Interviewer: A glutamate juts from a helix beside an exposed strand on our target, the acyl-CoA thioesterase of Nocardioides luti. Facing it is a 93-residue minibinder.

The target sequence is: MDAMGHVNNVVYFRYFETVRIECFAALGLGPIGKATDVGPILHSTSCRYRIPLTHPDTVTVGARIGEVGEDRFDMTYRVVSHRHGAVAAEGQALVVTFSYSTGTKAPVPDELRTRLLELSD

The starting binder is: QKKKRERKYAFHHGGISVLARLEIEETDDEVIIRIRILKYRKPGMSKEEFRKTVEEFLLNYLKAIYEEEGFKFKSVEFFDEGGFRFVYRFKKQ

Co-folded model of the target and the binder:
């Protein structure tokens, strides 16, 4: 909580991380790569604040897959404040697929690309 | 004009995480959101508590989006046939 009694900006990125981990698990992308060397790395993330959250509040965070590129995909987020009945923040993330053995970006594997496109609509 | 789309969302609320498939059908005067829960984690809740909690937080989420756009929540229906499914209906005032 910051000096003005509002939720610290870092907390919004923690909300995003929580739902991102759930998305990755559903896509077969755990914190530890399973059967492949290629995994996701968060390239960049941003948050647009619409309503300052205050303690106490109850929130629901939603996330979905956006555009899917050659070696990357977007995610978008919403944080809904139950106390205010409104979207309190919106976020975006760029996720890149990365080969740990080479230390460089790698194309989105075919199976992952199929799953991402099914989600991105 | 009618617009229909299908998307998967991950939601997090109060230690509960769900992955859901949403079918969103929107016209100028109505939005119908059909939600199927695909995967979930619940900490020590009964099935009925989980269902009611999920129904409520999804309602709050959808209201925040669609009521700002001039729609009003009308109804939700729950079905337990091969998993949890919800149908939310919103109509323009």

How do they meet?

Designer: Every structure and every effect on binding here is computed, not measured. The binder's first strand pairs with the target's strand at V61 and A63. Binder S17 and R41 meet that glutamate, target E22, while the binder's helix lies across target T60, R78 and V80. Each mutant is compared with the template, the best design so far.

Interviewer: What happens with G to A at position 83?

Designer: This binder glycine sits in a loop with no lasting target contact. The modelled interface is essentially unchanged. Alanine also stays clear of the target, although binder A10 now touches target C23. The swap is not kept.

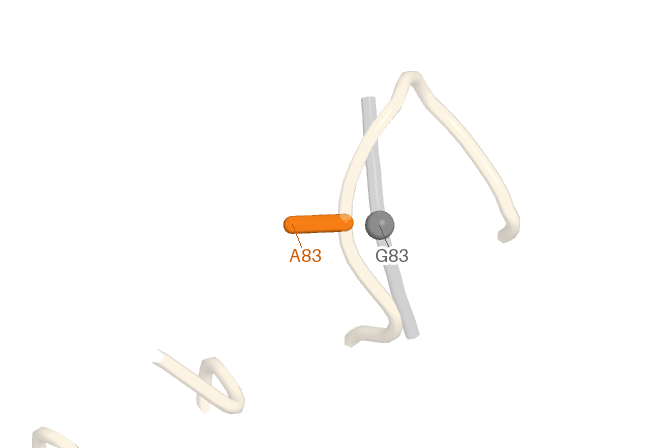
G to A at binder position 83, with the old residue gray and the new orange; target residues, blue in close-ups, are too distant to appear. Here and below, any dashes link polar atoms that lie close in one sampled model; the description keeps to bonds found in a majority of the models.

Interviewer: And E to L at position 6, L to M at 19 and K to I at 39?

Designer: These strand residues only graze target D121, A26 and A25, respectively. The modelled interface holds level. L6 rests on target D121, M19 on C23, A26 and L119, and I39 on A26. The added contacts bring no evident benefit, and the template stays.

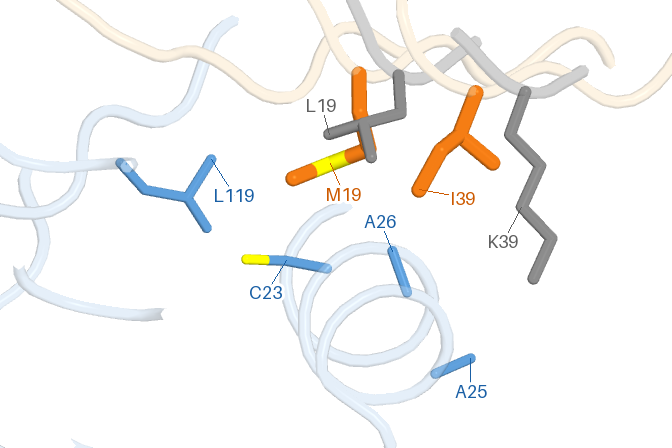
L to M at position 19 and K to I at 39, with target C23, A25, A26 and L119.

Interviewer: What about H to Y at position 13, R to E at 41 and E to Q at 68?

Designer: Binder H13 hydrogen-bonds to target T60 and the V59 backbone, while R41 and E68 form salt bridges with target E22 and R50. There is no real change in the modelled interface, so the template stands. Y13 lies against target T58 and H82, and those polar links are gone, suggesting they are dispensable or the tyrosine compensates.

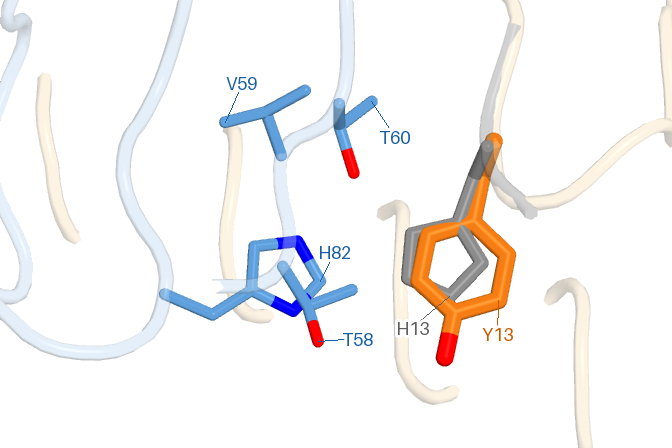
H to Y at position 13, with target T58, V59, T60 and H82.

Interviewer: Take H to K at position 13, R to A at 41 and A to Q at 64.

Designer: H13 and R41 have those same partners, and A64, on the binder's helix, sits against target V80 and A86. The modelled interface deteriorates sharply. The binder shifts, K13 makes a backbone bond to target V59, the E22 bridge disappears, and Q64 reaches the backbone of target G85. Glutamine may crowd a close fit, but no swap is isolated.

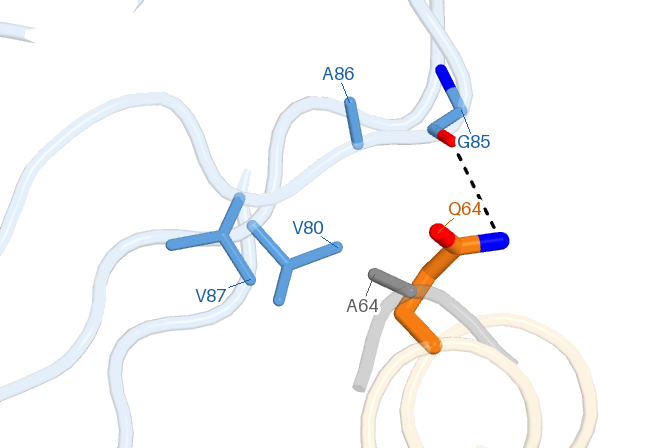
A to Q at position 64, with target V80, G85, A86 and V87.

Interviewer: How does A to V at position 10 fare?

Designer: A10, in the binder's first strand, shares a backbone hydrogen bond with target A63. The modelled interface improves. Valine keeps that bond and adds contact with V19 and C23 on the target's helix. Its branched side chain suits a strand and probably fills a hydrophobic space that alanine leaves open. This mutant becomes the template.

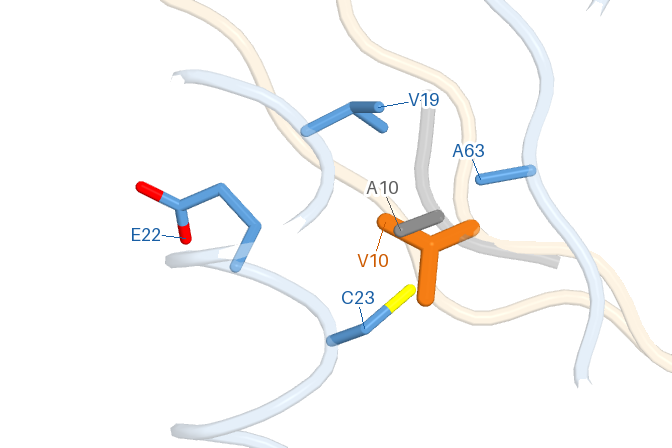
A to V at position 10, with target V19, E22, C23 and A63.

Interviewer: Then R to L at position 7, R to A at 41 and A to V at 64?

Designer: Binder R7 pairs with target D121 but lies near the like-charged R64. R41 bridges to target E22, and A64 touches V80 and A86. Here the modelled interface deteriorates. Both salt bridges go, though L7 still touches D121, and V64 extends to target G85 and V87. Lost charge pairing or extra bulk could be responsible.

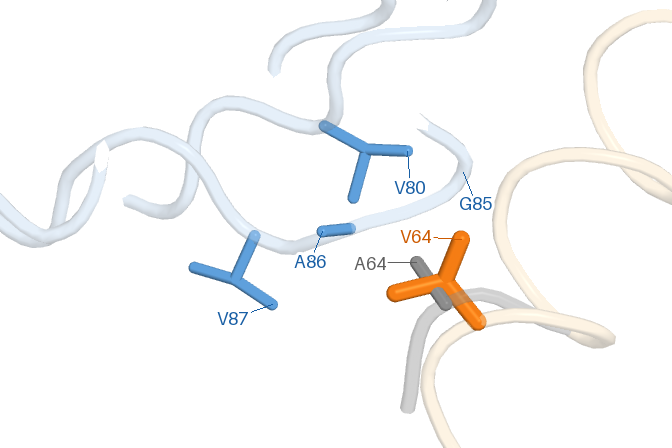
A to V at position 64, with target V80, G85, A86 and V87.

Interviewer: What does I to E at position 65 do?

Designer: The binder's isoleucine leans from its helix onto target R78. The modelled interface stays about level. Glutamate forms a salt bridge with R78, perhaps an even trade for the packing, since pairing charges means shedding some water. The template keeps isoleucine.

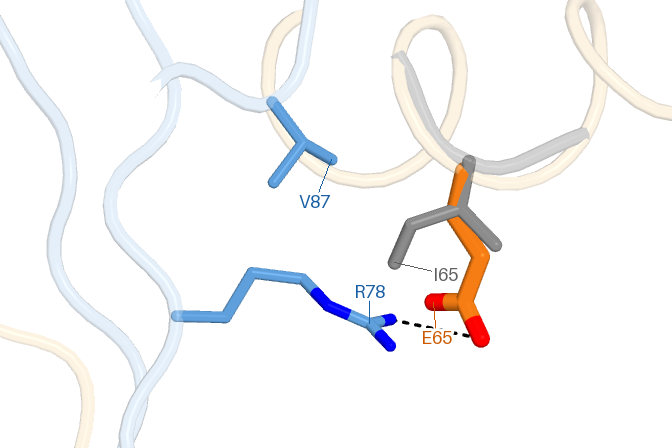
I to E at position 65, with target R78 and V87.

Interviewer: And N to M at position 60?

Designer: This binder helix residue touches target H82. The swap makes little difference to the modelled interface. Methionine touches the same histidine, so the contact apparently does not need asparagine's amide. The template is unchanged.

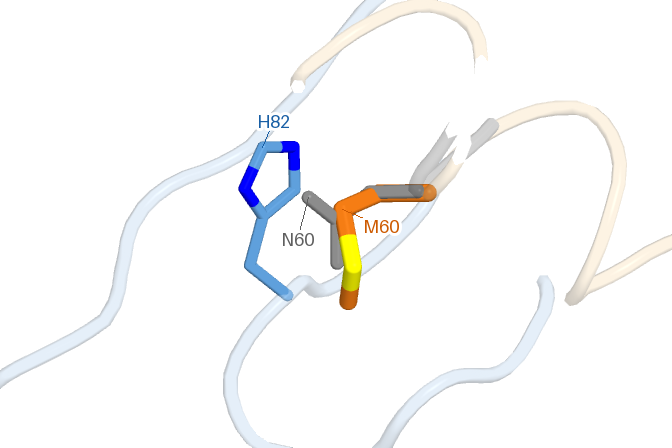
N to M at position 60, with target H82.

Interviewer: Consider L to G at position 19, F to L at 57 and Y to G at 61.

Designer: Binder L19 touches target L119, and F57 touches T60. Y61 spans target T60, G62, R78 and V80, and hydrogen-bonds to R78. The modelled interface deteriorates severely. The binder can no longer be placed reliably, so there are no new contacts to read. The glycines remove packing and may loosen both strand and helix, but the blame cannot be divided.

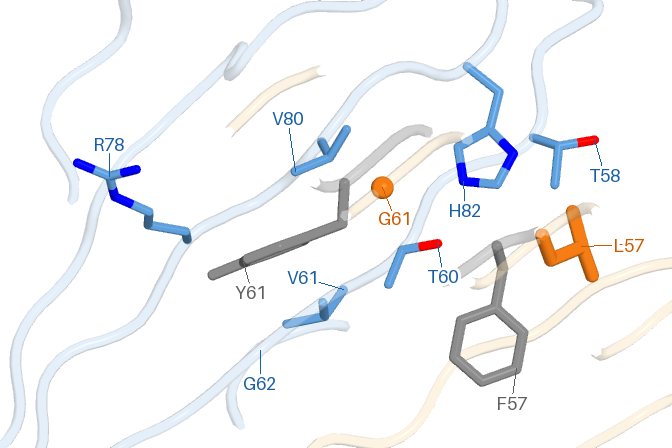
Y to G at position 61 and F to L at 57, with target residues including T60, G62, R78 and V80.

Interviewer: What of K to H at position 8, H to T at 12 and S to A at 17?

Designer: Binder K8 bonds to the backbone of target E118 and touches L119. H12 pairs with the target's V61 backbone and touches T18 and V19, while S17 meets E22. With these swaps the modelled interface improves, and all three enter the template. H8 and A17 keep the earlier contacts, while T12 exchanges target T18 for E22. Smaller side chains may fit better against the target's helix, and threonine favors strands, but the credit belongs to the group.

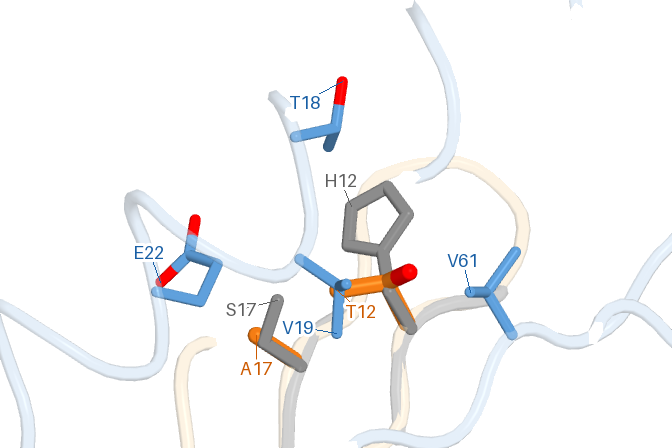
H to T at position 12 and S to A at 17, with target T18, V19, E22 and V61.

Interviewer: Now H to W at position 8, N to S at 60 and Y to V at 61?

Designer: H8 meets target E118 and L119, N60 meets H82, and Y61 covers the target's sheet. The modelled interface deteriorates. W8 and S60 retain their partners, but the new valine reaches only target T60 and V80, losing G62 and R78. Binder I65 also leaves R78. Losing tyrosine's reach and hydroxyl is a plausible cause, though not an isolated one.

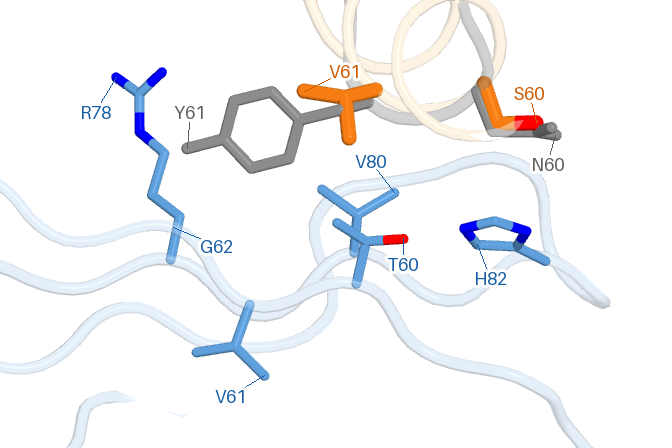
Y to V at position 61 and N to S at 60, with target residues including T60, R78, V80 and H82.

Interviewer: How about Y to Q at position 9, F to I at 11 and N to H at 60?

Designer: Binder Y9 and F11 both cover target G62, Y9 also touches R64, and N60 touches H82. The modelled interface comes out much the same, leaving the template in place. Q9 keeps target R64, H60 keeps H82, and I11 only brushes the target's strand. Neither aromatic ring seems essential in this combination.

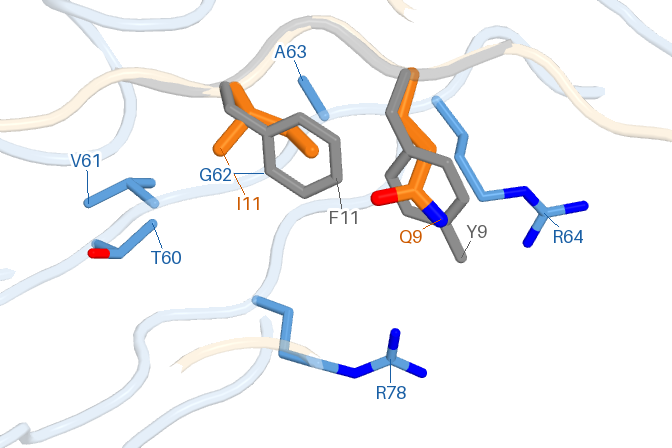
Y to Q at position 9 and F to I at 11, with target T60 through R64 and R78.

Interviewer: And H to F at position 8, F to M at 11 and E to R at 68?

Designer: H8 bonds to the target's E118 backbone, F11 covers G62, and E68 pairs with R50. In this mutant the modelled interface deteriorates. F8 touches target L119 but loses the hydrogen bond, M11 makes only glancing contact, and R68 puts a positive charge beside target R50. Repulsion and the lost bond may both contribute.

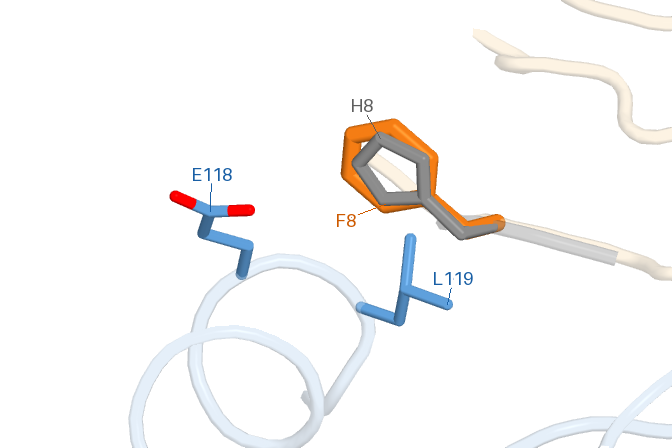
H to F at position 8, with target E118 and L119.

Interviewer: What follows from V to K at position 10, L to I at 19 and E to R at 68?

Designer: V10 nestles against target V19, E22 and C23, L19 touches L119, and E68 bridges to R50. The modelled interface deteriorates. K10 keeps the backbone pairing and target C23, but leaves V19 and E22 for the target's I65 and L119. I19 adds target A26, and R68 has no stable partner. A charge in hydrophobic surroundings may be costly, although the swap at 68 clouds that reading.

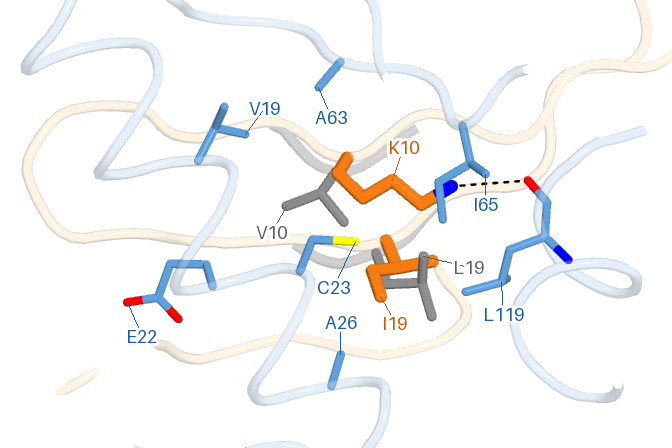
V to K at position 10 and L to I at 19, with target residues including V19, C23, A26, I65 and L119.

Interviewer: Suppose F to I at position 11, L to M at 19 and A to V at 64.

Designer: F11 rests on target G62, L19 on L119, and A64 on V80 and A86. The modelled interface deteriorates greatly. I11 skims the target's strand, M19 adds A26, and V64 adds G85 and V87. Meanwhile binder F57 and Y61 lose their packing against target T60 and R78, respectively. The swaps at 11 and 19 each appear in neutral mutants, so I suspect valine props the helix away, though the combination could matter.

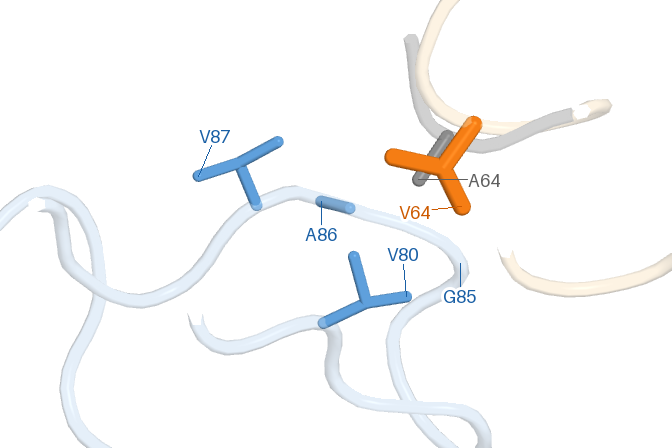
A to V at position 64, with target V80, G85, A86 and V87.

Interviewer: And V to F at position 10?

Designer: Valine contacts target V19, E22 and C23 and pairs with the A63 backbone. The modelled interface is about as before, and valine stays. Phenylalanine keeps the pairing and C23 while trading V19 and E22 for target I65 and L119. This space seems to accept more than one hydrophobic shape.

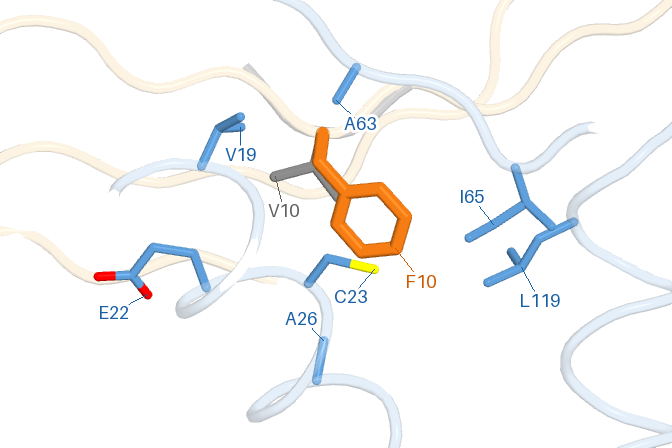
V to F at position 10, with target residues including V19, C23, A63, I65 and L119.

Interviewer: Which design is best overall?

Designer: The one carrying A to V at position 10, K to H at 8, H to T at 12 and S to A at 17. Its modelled interface improves greatly on the start and is confidently predicted.

Its sequence is: QKKKRERHYVFTHGGIAVLARLEIEETDDEVIIRIRILKYRKPGMSKEEFRKTVEEFLLNYLKAIYEEEGFKFKSVEFFDEGGFRFVYRFKKQ

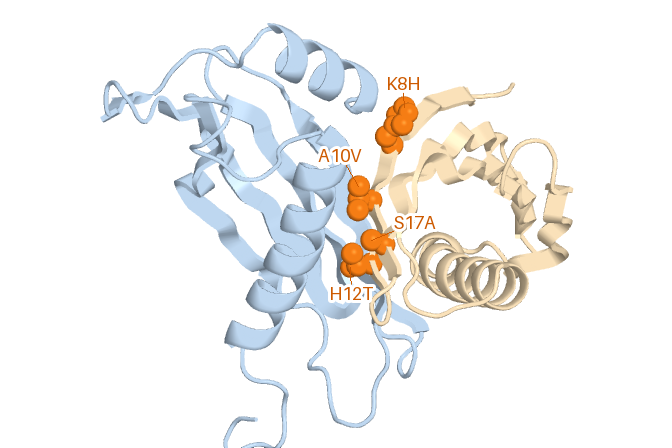
The final complex, with the target pale blue, the binder pale orange and side chains that differ from the start as orange spheres.

Interviewer: So what does this target want from a binder?

Designer: The predictions favor a strand paired with the backbone of target V61 and A63, with a hydrophobic side chain at binder position 10 facing target C23. Valine there is the only isolated gain, and phenylalanine does about as well. They also favor histidine at 8, threonine at 12 and alanine at 17 as a set, the latter two close against target E22.

On the binder's helix, they favor tyrosine at 61, reaching target R78, and a small alanine at 64 against target V80 and A86. Positions 60 and 65 look more tolerant, and extra contacts or salt bridges do not by themselves raise predicted binding. The cautions all come from combined swaps, but the predictions favor avoiding lysine at 10, a small residue at 61, added bulk at 64 and arginine at 68 near target R50.